The target was the hydrogenase maturation factor HypC from Pseudomonadota.

Target sequence: MCLAVPGRILSLTGDDPLRRVGRVDFGGVVKEINLAFTPQARVGDHVLAHVGFAISVIDPAEARAILRQLQDLDGARHTP

Starting nanobody, numbered sequentially along its chain: EVQLVESGGGLVQAGGSLRLSCVASGITIEDLPLAWYRQPPGNERDWVATILDEFTNYADSVKGRFTVSRDNAKNTLYLQMNSLEPEDTATYYCWDFDHDIWGQGTLVTVSS

This is the structural model for those sequences.
């Protein structure tokens, strides 16, 4: 079973489309993510990331829904 | 030595289906980020699909018609192509991101 985490692209670098990378914000933690598998991705887009790769571009509502589900599971145990 | 070998191309009429295979040797594909690209005659290579673990992504032009998958026991990457159109005519390549290795390609010709 594989986990994919939503994040937002802050910047892009790379002179080769096959090697393009992005700095992606995961709720305050910024990591370098390979974007070779989401060639359509742009700065500001939300992506699902898995093992250092962006695997899809998702819209902001989908990203919020995924994050909310994770927070709901955690928050339901301990209240706000 | 890592090698990728595509097969399954051929001539097919529009609306038809083909399944392409990409057999890897010298590596195990299970953990690898792999992709299909295609090069239409006289044009540059275009991205078609990617697969990493259970996650897949597709170009808009093929979404809903093409399916990428892998069979780890056979060390083989597949591309199932349905509802083929003449614009799908191209040489199809599999790509191993980690080793930057391409196969030799398999030609798909879709006639109207």
């Amino acid at each position: 079973m594989c986990l994919a985490v939503p994040g937002r692209i802050l910047s892009l670098t790379g002179d080769d489309p096959l090697r393009r990378v992005g700095r992606v914000d995961f709720g305050g933690v910024v990591k370098e993510i390979n974007l070779a598998f989401t060639p359509q991705a742009r700065v500001g887009d939300h992506v699902l990331a898995h093992v250092g790769f962006a695997i899809s571009v998702i819209d902001p509502a989908e990203a919020r829904a995924i994050l909310r589900q994770l927070q709901d599971l955690d928050g339901a145990r301990h209240t706000p | 030595e890592v090698q990728l070998v595509e097969s399954g191309g051929g001539l097919v009429q529009a609306g038809g289906s083909l399944r392409l295979s990409c057999v890897a040797s010298g590596i195990t594909i299970e953990d690898l980020p792999l992709a299909w690209y295609r090069q239409p005659p006289g044009n540059e290579r275009d991205w078609v699909a990617t697969i990493l673990d259970e996650f897949t992504n597709y170009a808009d032009s093929v979404k809903g018609r093409f399916t990428v998958s892998r069979d780890n026991a056979k060390n083989t990457l597949y591309l199932q192509m349905n509802s083929l159109e003449p614009e799908d005519t191209a040489t199809y390549y599999c790509w191993d991101f980690d080793h930057d290795i391409w196969g030799q390609g398999t030609l798909v010709t879709v006639s109207s």

All structures were computer models, and effects on binding were predicted from those models rather than measured.

Round 1 combined I51W in CDR2 with W95Y in CDR3, and the pair was predicted to weaken binding. In the starting nanobody, I51 only grazed target F37, while W95 lay against target L18 and F37. The variant could not be placed reliably on HypC, and the effects of the two replacements could not be separated. The starting design remained the current lead.

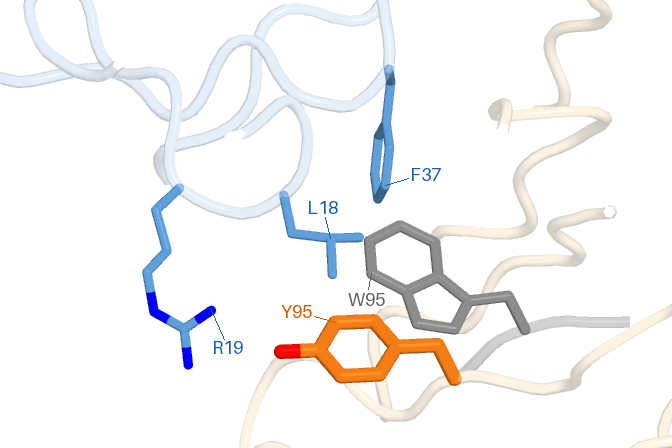
W95Y near target L18, R19 and F37, with the old side chain in gray, the new one in orange and target residues in blue. Here and below, any dashes link polar atoms that lie close in one sampled model; a bond that most other predictions lack is treated as absent in the text.

Round 2 tried L52Y in CDR2, and predicted affinity decreased. The leucine had rested against target H50, V51 and F53. With tyrosine, no dependable binding geometry emerged, so the new contacts were unknown. One possibility was that the larger, stiffer side chain fitted poorly among its neighbours as they then stood. The replacement was not kept.

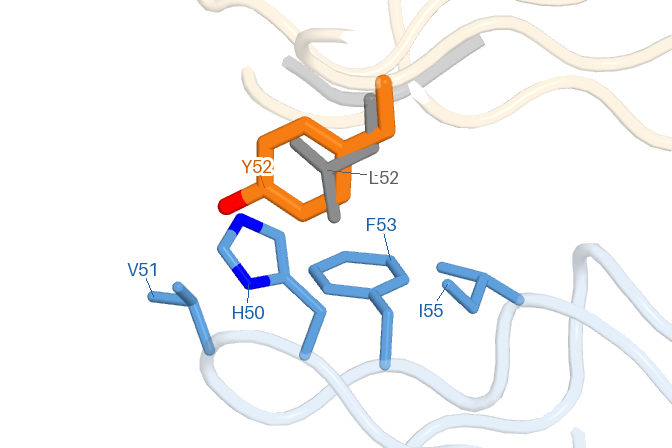
L52Y beside target H50, V51, F53 and I55.

In round 3, the CDR2 replacement F55Q was predicted to be very damaging. Binder F55 had covered a mostly nonpolar patch formed by target C2, A4, H50 and I55. The variant had no convincing bound arrangement, but a flexible, polar amide seemed a poor substitute for a broad hydrophobic ring on such a surface. F55 stayed.

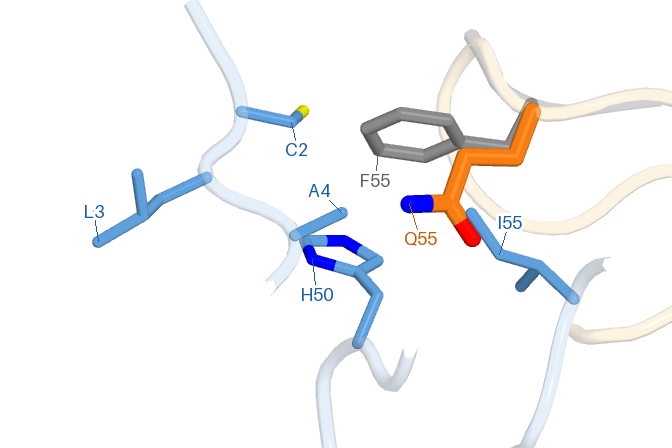
F55Q overlaid on the earlier design's pose, with target C2, L3, A4, H50 and I55.

Round 4 reversed a charge in CDR3 with D100R, which was predicted to be harmful. Binder D100 had formed a salt bridge with target R19. An arginine would remove that attraction and could bring two positive charges together, a plausible explanation even though the variant's position on the target was uncertain. The current lead kept its aspartate.

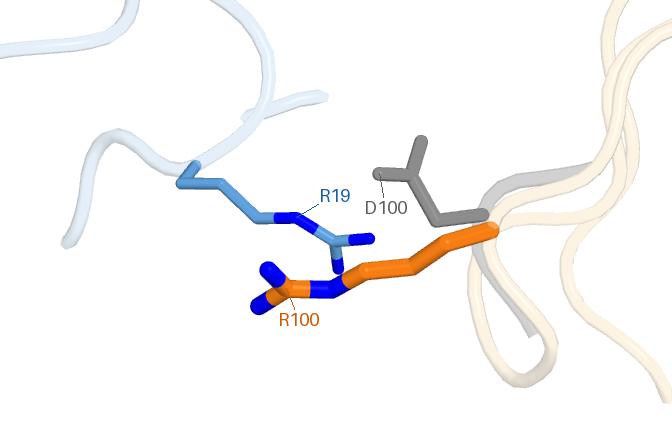
D100R overlaid on the earlier design's pose, next to target R19.

Round 5 paired P33V in CDR1 with F55L in CDR2, and predicted affinity decreased sharply. Binder P33 had touched the rings of target F37 and F53, and binder F55 had spanned target C2, A4, H50 and I55. No trustworthy complex was obtained. Losing the rigidity of proline, the aromatic surface of phenylalanine, or both could have been responsible, and neither replacement was carried forward.

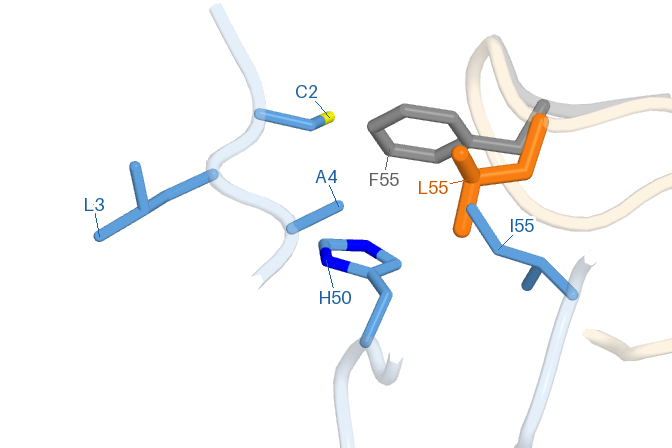
F55L overlaid on the earlier design's pose, among target C2, L3, A4, H50 and I55.

Round 6 introduced F97M in CDR3 and was predicted to weaken binding. The phenylalanine had contacted target R19, N34, A36, F37 and F53, and its backbone had made a hydrogen bond to R19. Methionine preserved hydrophobic character, but that was apparently not enough. With the variant's placement unresolved, the contacts offered no firmer explanation, and it was set aside.

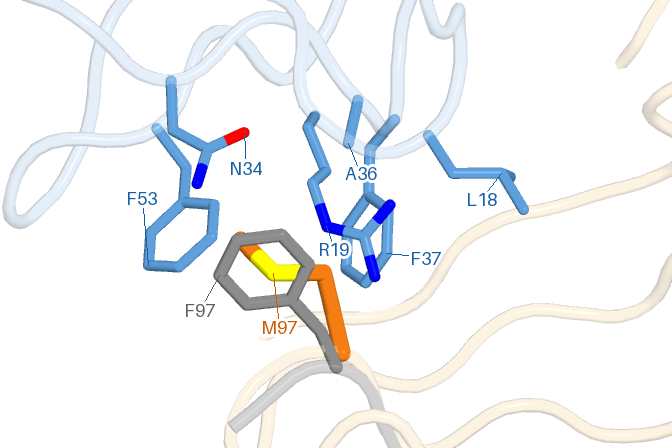
F97M with target L18, R19, N34, A36, F37 and F53.

In round 7, D53L in CDR2 was predicted to be damaging. Binder D53 had sat against target C2 and H50 and formed a hydrogen bond with the histidine. Leucine has a similar branched outline but no polar atoms in its side chain, so loss of that bond was a reasonable suspect, although the variant yielded no reliable complex to check. D53 was retained.

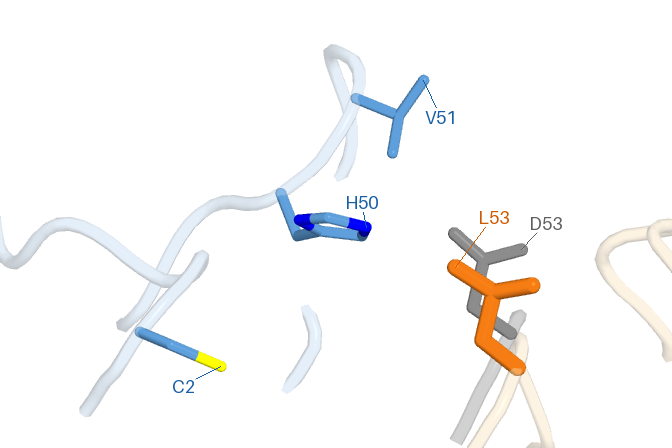
D53L beside target C2, H50 and V51.

Round 8 tested F97E, which was predicted to be tolerated, with essentially no change in binding. The glutamate still touched target F37 and F53. It lost the contact with target A36 and the backbone hydrogen bond to target R19, but formed a salt bridge with R19 and a hydrogen bond with target N34. Elsewhere, binder N57 gained a hydrogen bond to the backbone of target I55, and binder W95 reached target A36. The new interactions appeared to offset the lost ones, suggesting that position 97 did not require a ring. The current lead was unchanged.

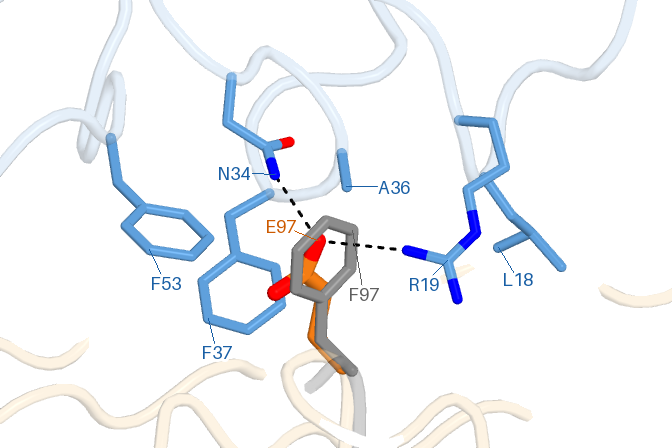
F97E among target L18, R19, N34, A36, F37 and F53.

Round 9 made the CDR1 replacement P33M, and predicted affinity stayed about the same. Methionine preserved the contacts with target F37 and F53 and added target A36, while binder N57 came against target F37. However, binder L52 lost target V51, and binder F55 lost target C2 and A4. Gains in one area may have been cancelled by looser packing in another. Proline stayed in the current lead.

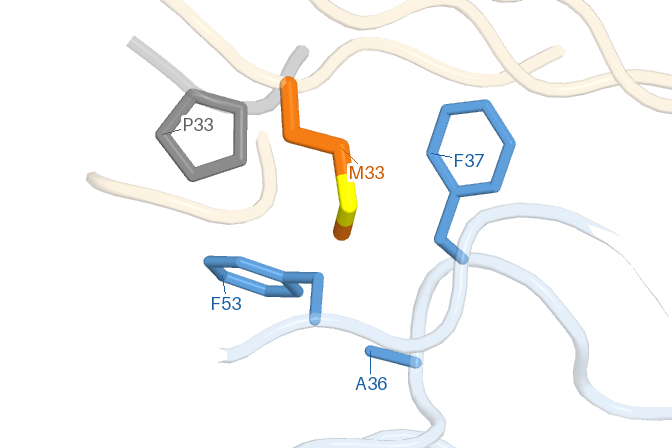
P33M near target A36, F37 and F53.

In round 10, L52F was predicted to be harmful. The leucine's contacts with target H50, V51 and F53 could not be compared with new ones, because the variant did not settle into a credible complex. Together with round 2, this suggested that an aromatic ring at binder position 52, with or without a hydroxyl, did not suit the otherwise unchanged starting design, which remained the current lead.

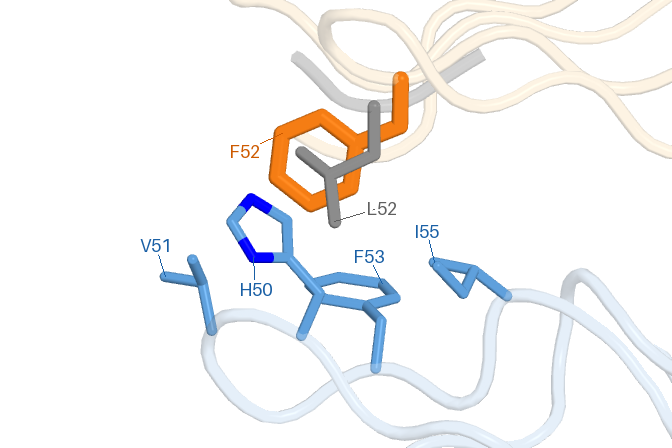
L52F with target H50, V51, F53 and I55.

Round 11 combined T50M and L52Y in CDR2, and predicted affinity increased greatly. Binder T50 had touched only target F37, whereas the longer, nonpolar methionine reached both F37 and I55 of the target. Binder Y52 kept the leucine's contacts with target H50, V51 and F53 and added a hydrogen bond to the V51 backbone. Around them, binder W47 gained contact with target F37 and binder F97 lost it, while binder N57 moved its hydrogen bond from the backbone of target F37 to that of target I55.

Because L52Y alone had been predicted to weaken binding, the methionine made the difference between those two variants, perhaps by seating CDR2 so that a ring could fit. T50M was not tested alone, so the tyrosine's share of the gain was unknown. The double variant became the current lead.

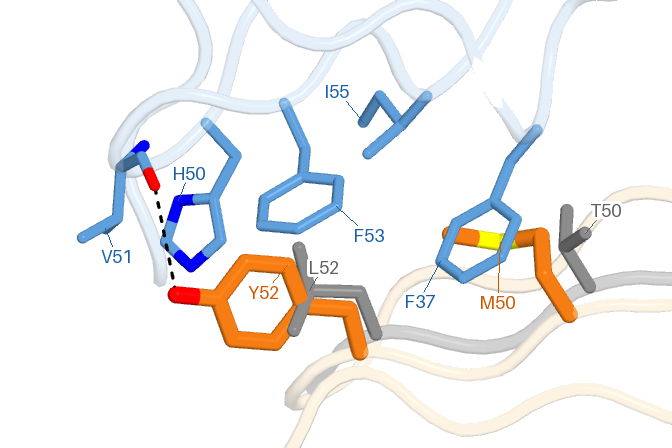
T50M and L52Y with target F37, H50, V51, F53 and I55.

Round 12 placed F55I on this new background and was predicted to weaken binding severely. The binder's isoleucine still touched target H50 and I55 but no longer reached target C2 or A4. Binder D53 also lost target C2, and a new contact between binder W95 and target A36 did not compensate. The shorter, branched side chain seemed unable to hold the target's N-terminal segment as the ring had, and it was dropped.

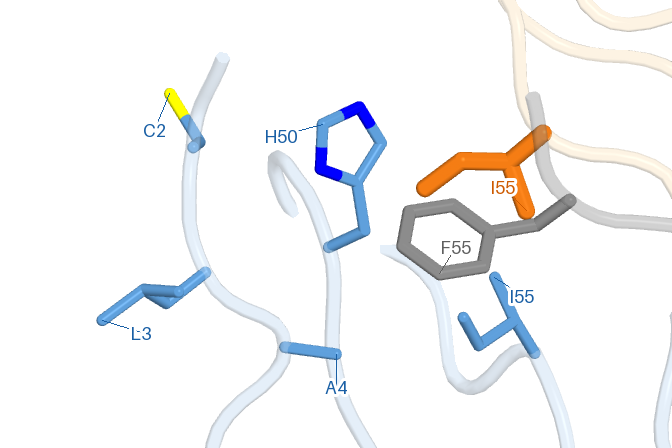
Binder F55I among target C2, L3, A4, H50 and I55.

Round 13 brought together Y52V and D100E, a combination predicted to be very harmful. Valine kept only target H50, giving up target V51, F53 and the backbone hydrogen bond. Glutamate, despite carrying the same charge as aspartate, lost the salt bridge to target R19 and found no stable partner. Binder P33 and W95 also lost target F37, while binder F97 gained it and lost target N34. Both replaced sites had shed interactions, so neither could be blamed alone, and both were discarded.

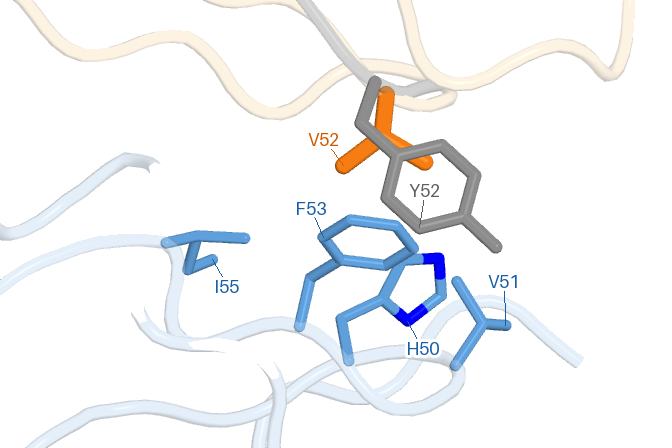
Y52V near target H50, V51, F53 and I55.

With M50L in round 14, predicted affinity decreased. Leucine touched the same target residues as methionine, F37 and I55, and binder F97 even regained target F37, so the contacts did not explain the result. The unbranched, more flexible methionine may simply have fitted that space more closely. It remained in the current lead.

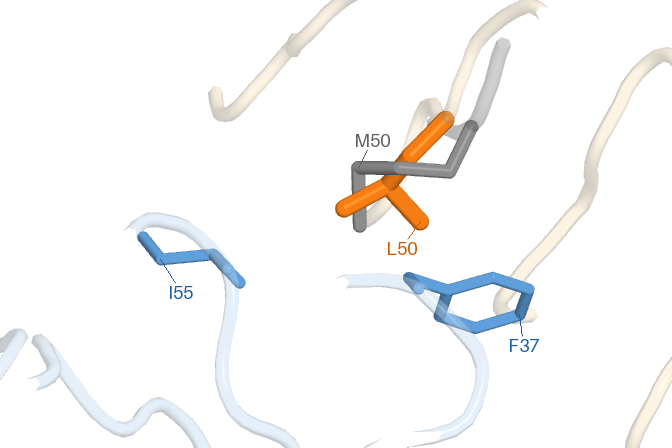
M50L beside target F37 and I55.

Round 15 repeated F97M, now in the presence of binder M50 and Y52, and it was predicted to be strongly damaging. Here the phenylalanine had lain against target N34, A36 and F53. Methionine kept F53 and picked up target F37, but lost N34 and A36, while binder W95 lost its own contact with F37. The long side chain may have disturbed how CDR3 sat around that ring. Methionine had now fared poorly on two backgrounds and was again rejected.

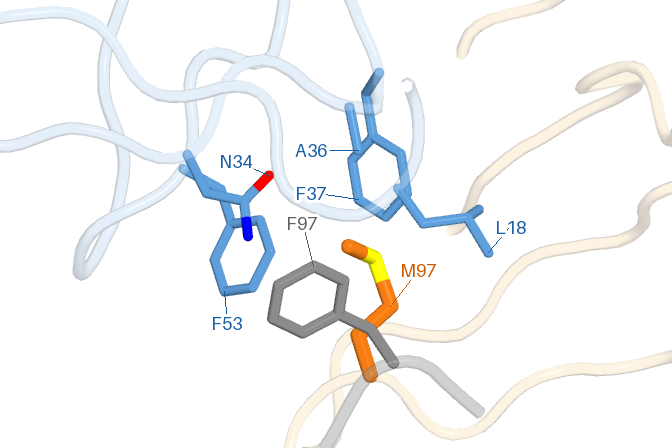
F97M with target L18, N34, A36, F37 and F53.

In round 16, W95F in CDR3 was predicted to be advantageous only after a separate comparison, described below, and F55L was the replacement tested here: it was predicted to weaken binding greatly. Leucine retained target C2, H50 and I55 but lost target A4, and binder D53 no longer packed against target H50. This showed that F55L could do substantial harm without P33V, its partner in round 5. Along with the glutamine and isoleucine results, it suggested that the patch needed the reach and flat face of a ring as well as hydrophobicity. F55 was kept.

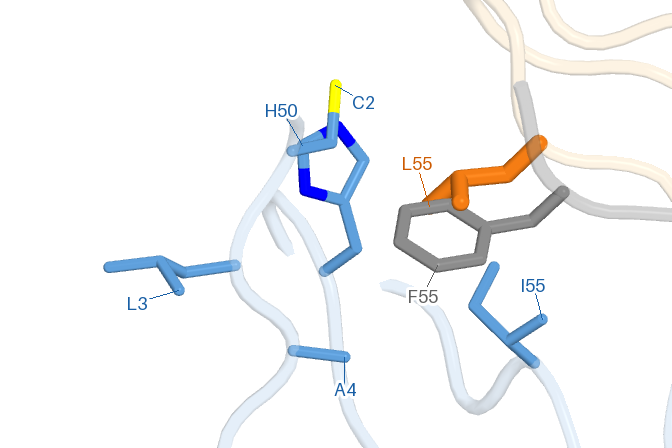
F55L among target C2, L3, A4, H50 and I55.

Round 17 tested W95F, and predicted affinity increased. Tryptophan had touched target L18 and F37, whereas phenylalanine touched only L18. Nearby, binder F97 gained both of those residues and lost target N34, and binder A35 lost target F37. The smaller ring may have let CDR3 settle more comfortably, though these mixed changes did not establish a cause. W95F joined T50M and L52Y in the current lead.

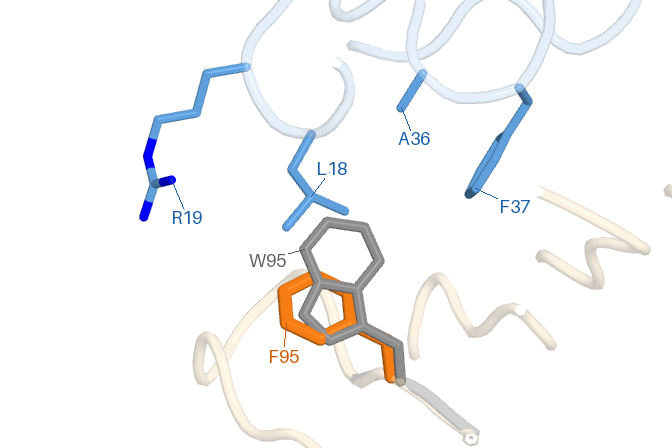
W95F near target L18, R19, A36 and F37.

Round 18 shortened a CDR3 side chain with F97A, which was predicted to be helpful. Alanine still touched target F37 and F53, while giving up target L18 and A36. Binder F95 also lost L18, but other parts of the nanobody engaged: A35 regained target F37, framework Y37 formed a hydrogen bond to the backbone of target A36, and framework R45 came against target L18. Removing bulk may have allowed the body of the nanobody to approach more closely. This variant became the current lead.

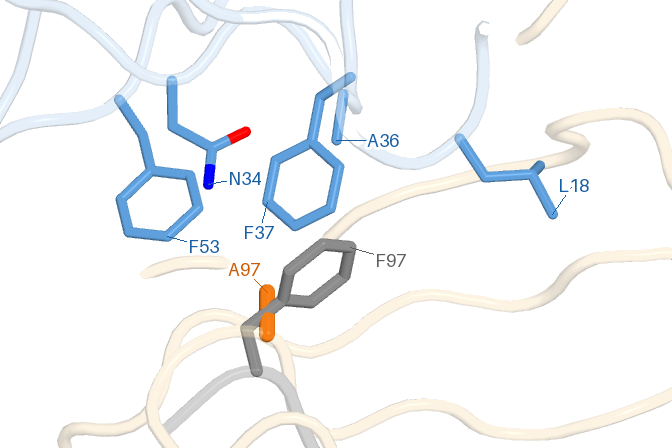
F97A with target L18, N34, A36, F37 and F53.

In round 19, Y52F was predicted to be harmless, leaving binding about where it was. Phenylalanine kept the contacts with target H50, V51 and F53 and lost only the hydrogen bond to the V51 backbone. On this background, the ring therefore seemed to matter more than its hydroxyl. The current lead kept tyrosine.

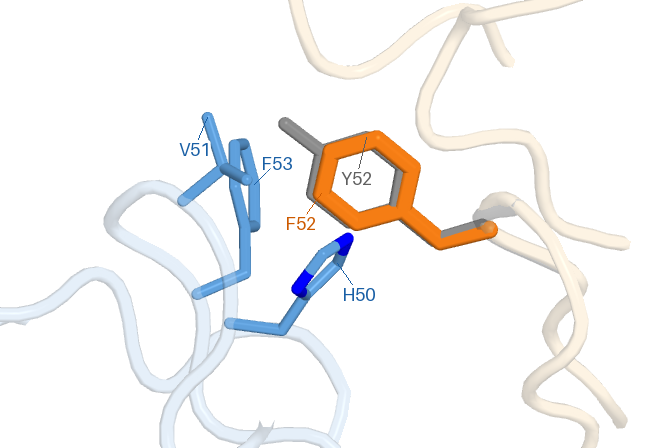
Y52F beside target H50, V51 and F53.

The best design overall came from round 18 and carried T50M, L52Y, W95F and F97A. Its predicted affinity was far above that of the starting nanobody, and its interface was modelled with confidence.

Final sequence: EVQLVESGGGLVQAGGSLRLSCVASGITIEDLPLAWYRQPPGNERDWVAMIYDEFTNYADSVKGRFTVSRDNAKNTLYLQMNSLEPEDTATYYCFDADHDIWGQGTLVTVSS

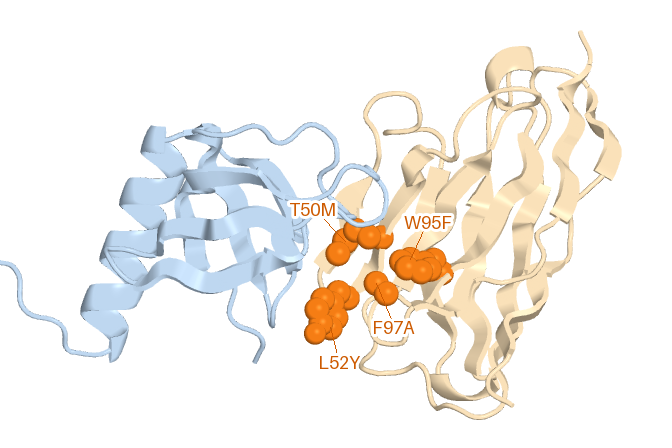
The whole final complex, with HypC in pale blue, the nanobody in pale orange and the side chains that differ from the start as orange spheres.

Taken together, the predictions favored a binder whose CDR2 covered the largely nonpolar surface of HypC. They favored phenylalanine at binder position 55, spanning target C2, A4, H50 and I55, and methionine at position 50, bridging target F37 and I55. Tyrosine or phenylalanine at position 52 suited target H50, V51 and F53, but only in designs that also had M50. Aspartates were preferred at binder positions 53 and 100, facing target H50 and R19 respectively. In CDR3, the predictions favored less bulk, with phenylalanine at 95 and then alanine at 97, while framework Y37, R45, W47 and W102 met the target around L18, A36, F37 and P39. Binder position 33 accepted either proline or methionine.

The changes to avoid, on these predictions, were glutamine or a branched aliphatic side chain at binder position 55, leucine at 50 or 53, methionine at 97, arginine at 100, and a ring at 52 while position 50 remained threonine. I51W with W95Y, and Y52V with D100E, were disfavored as pairs, with the contribution of each replacement unresolved.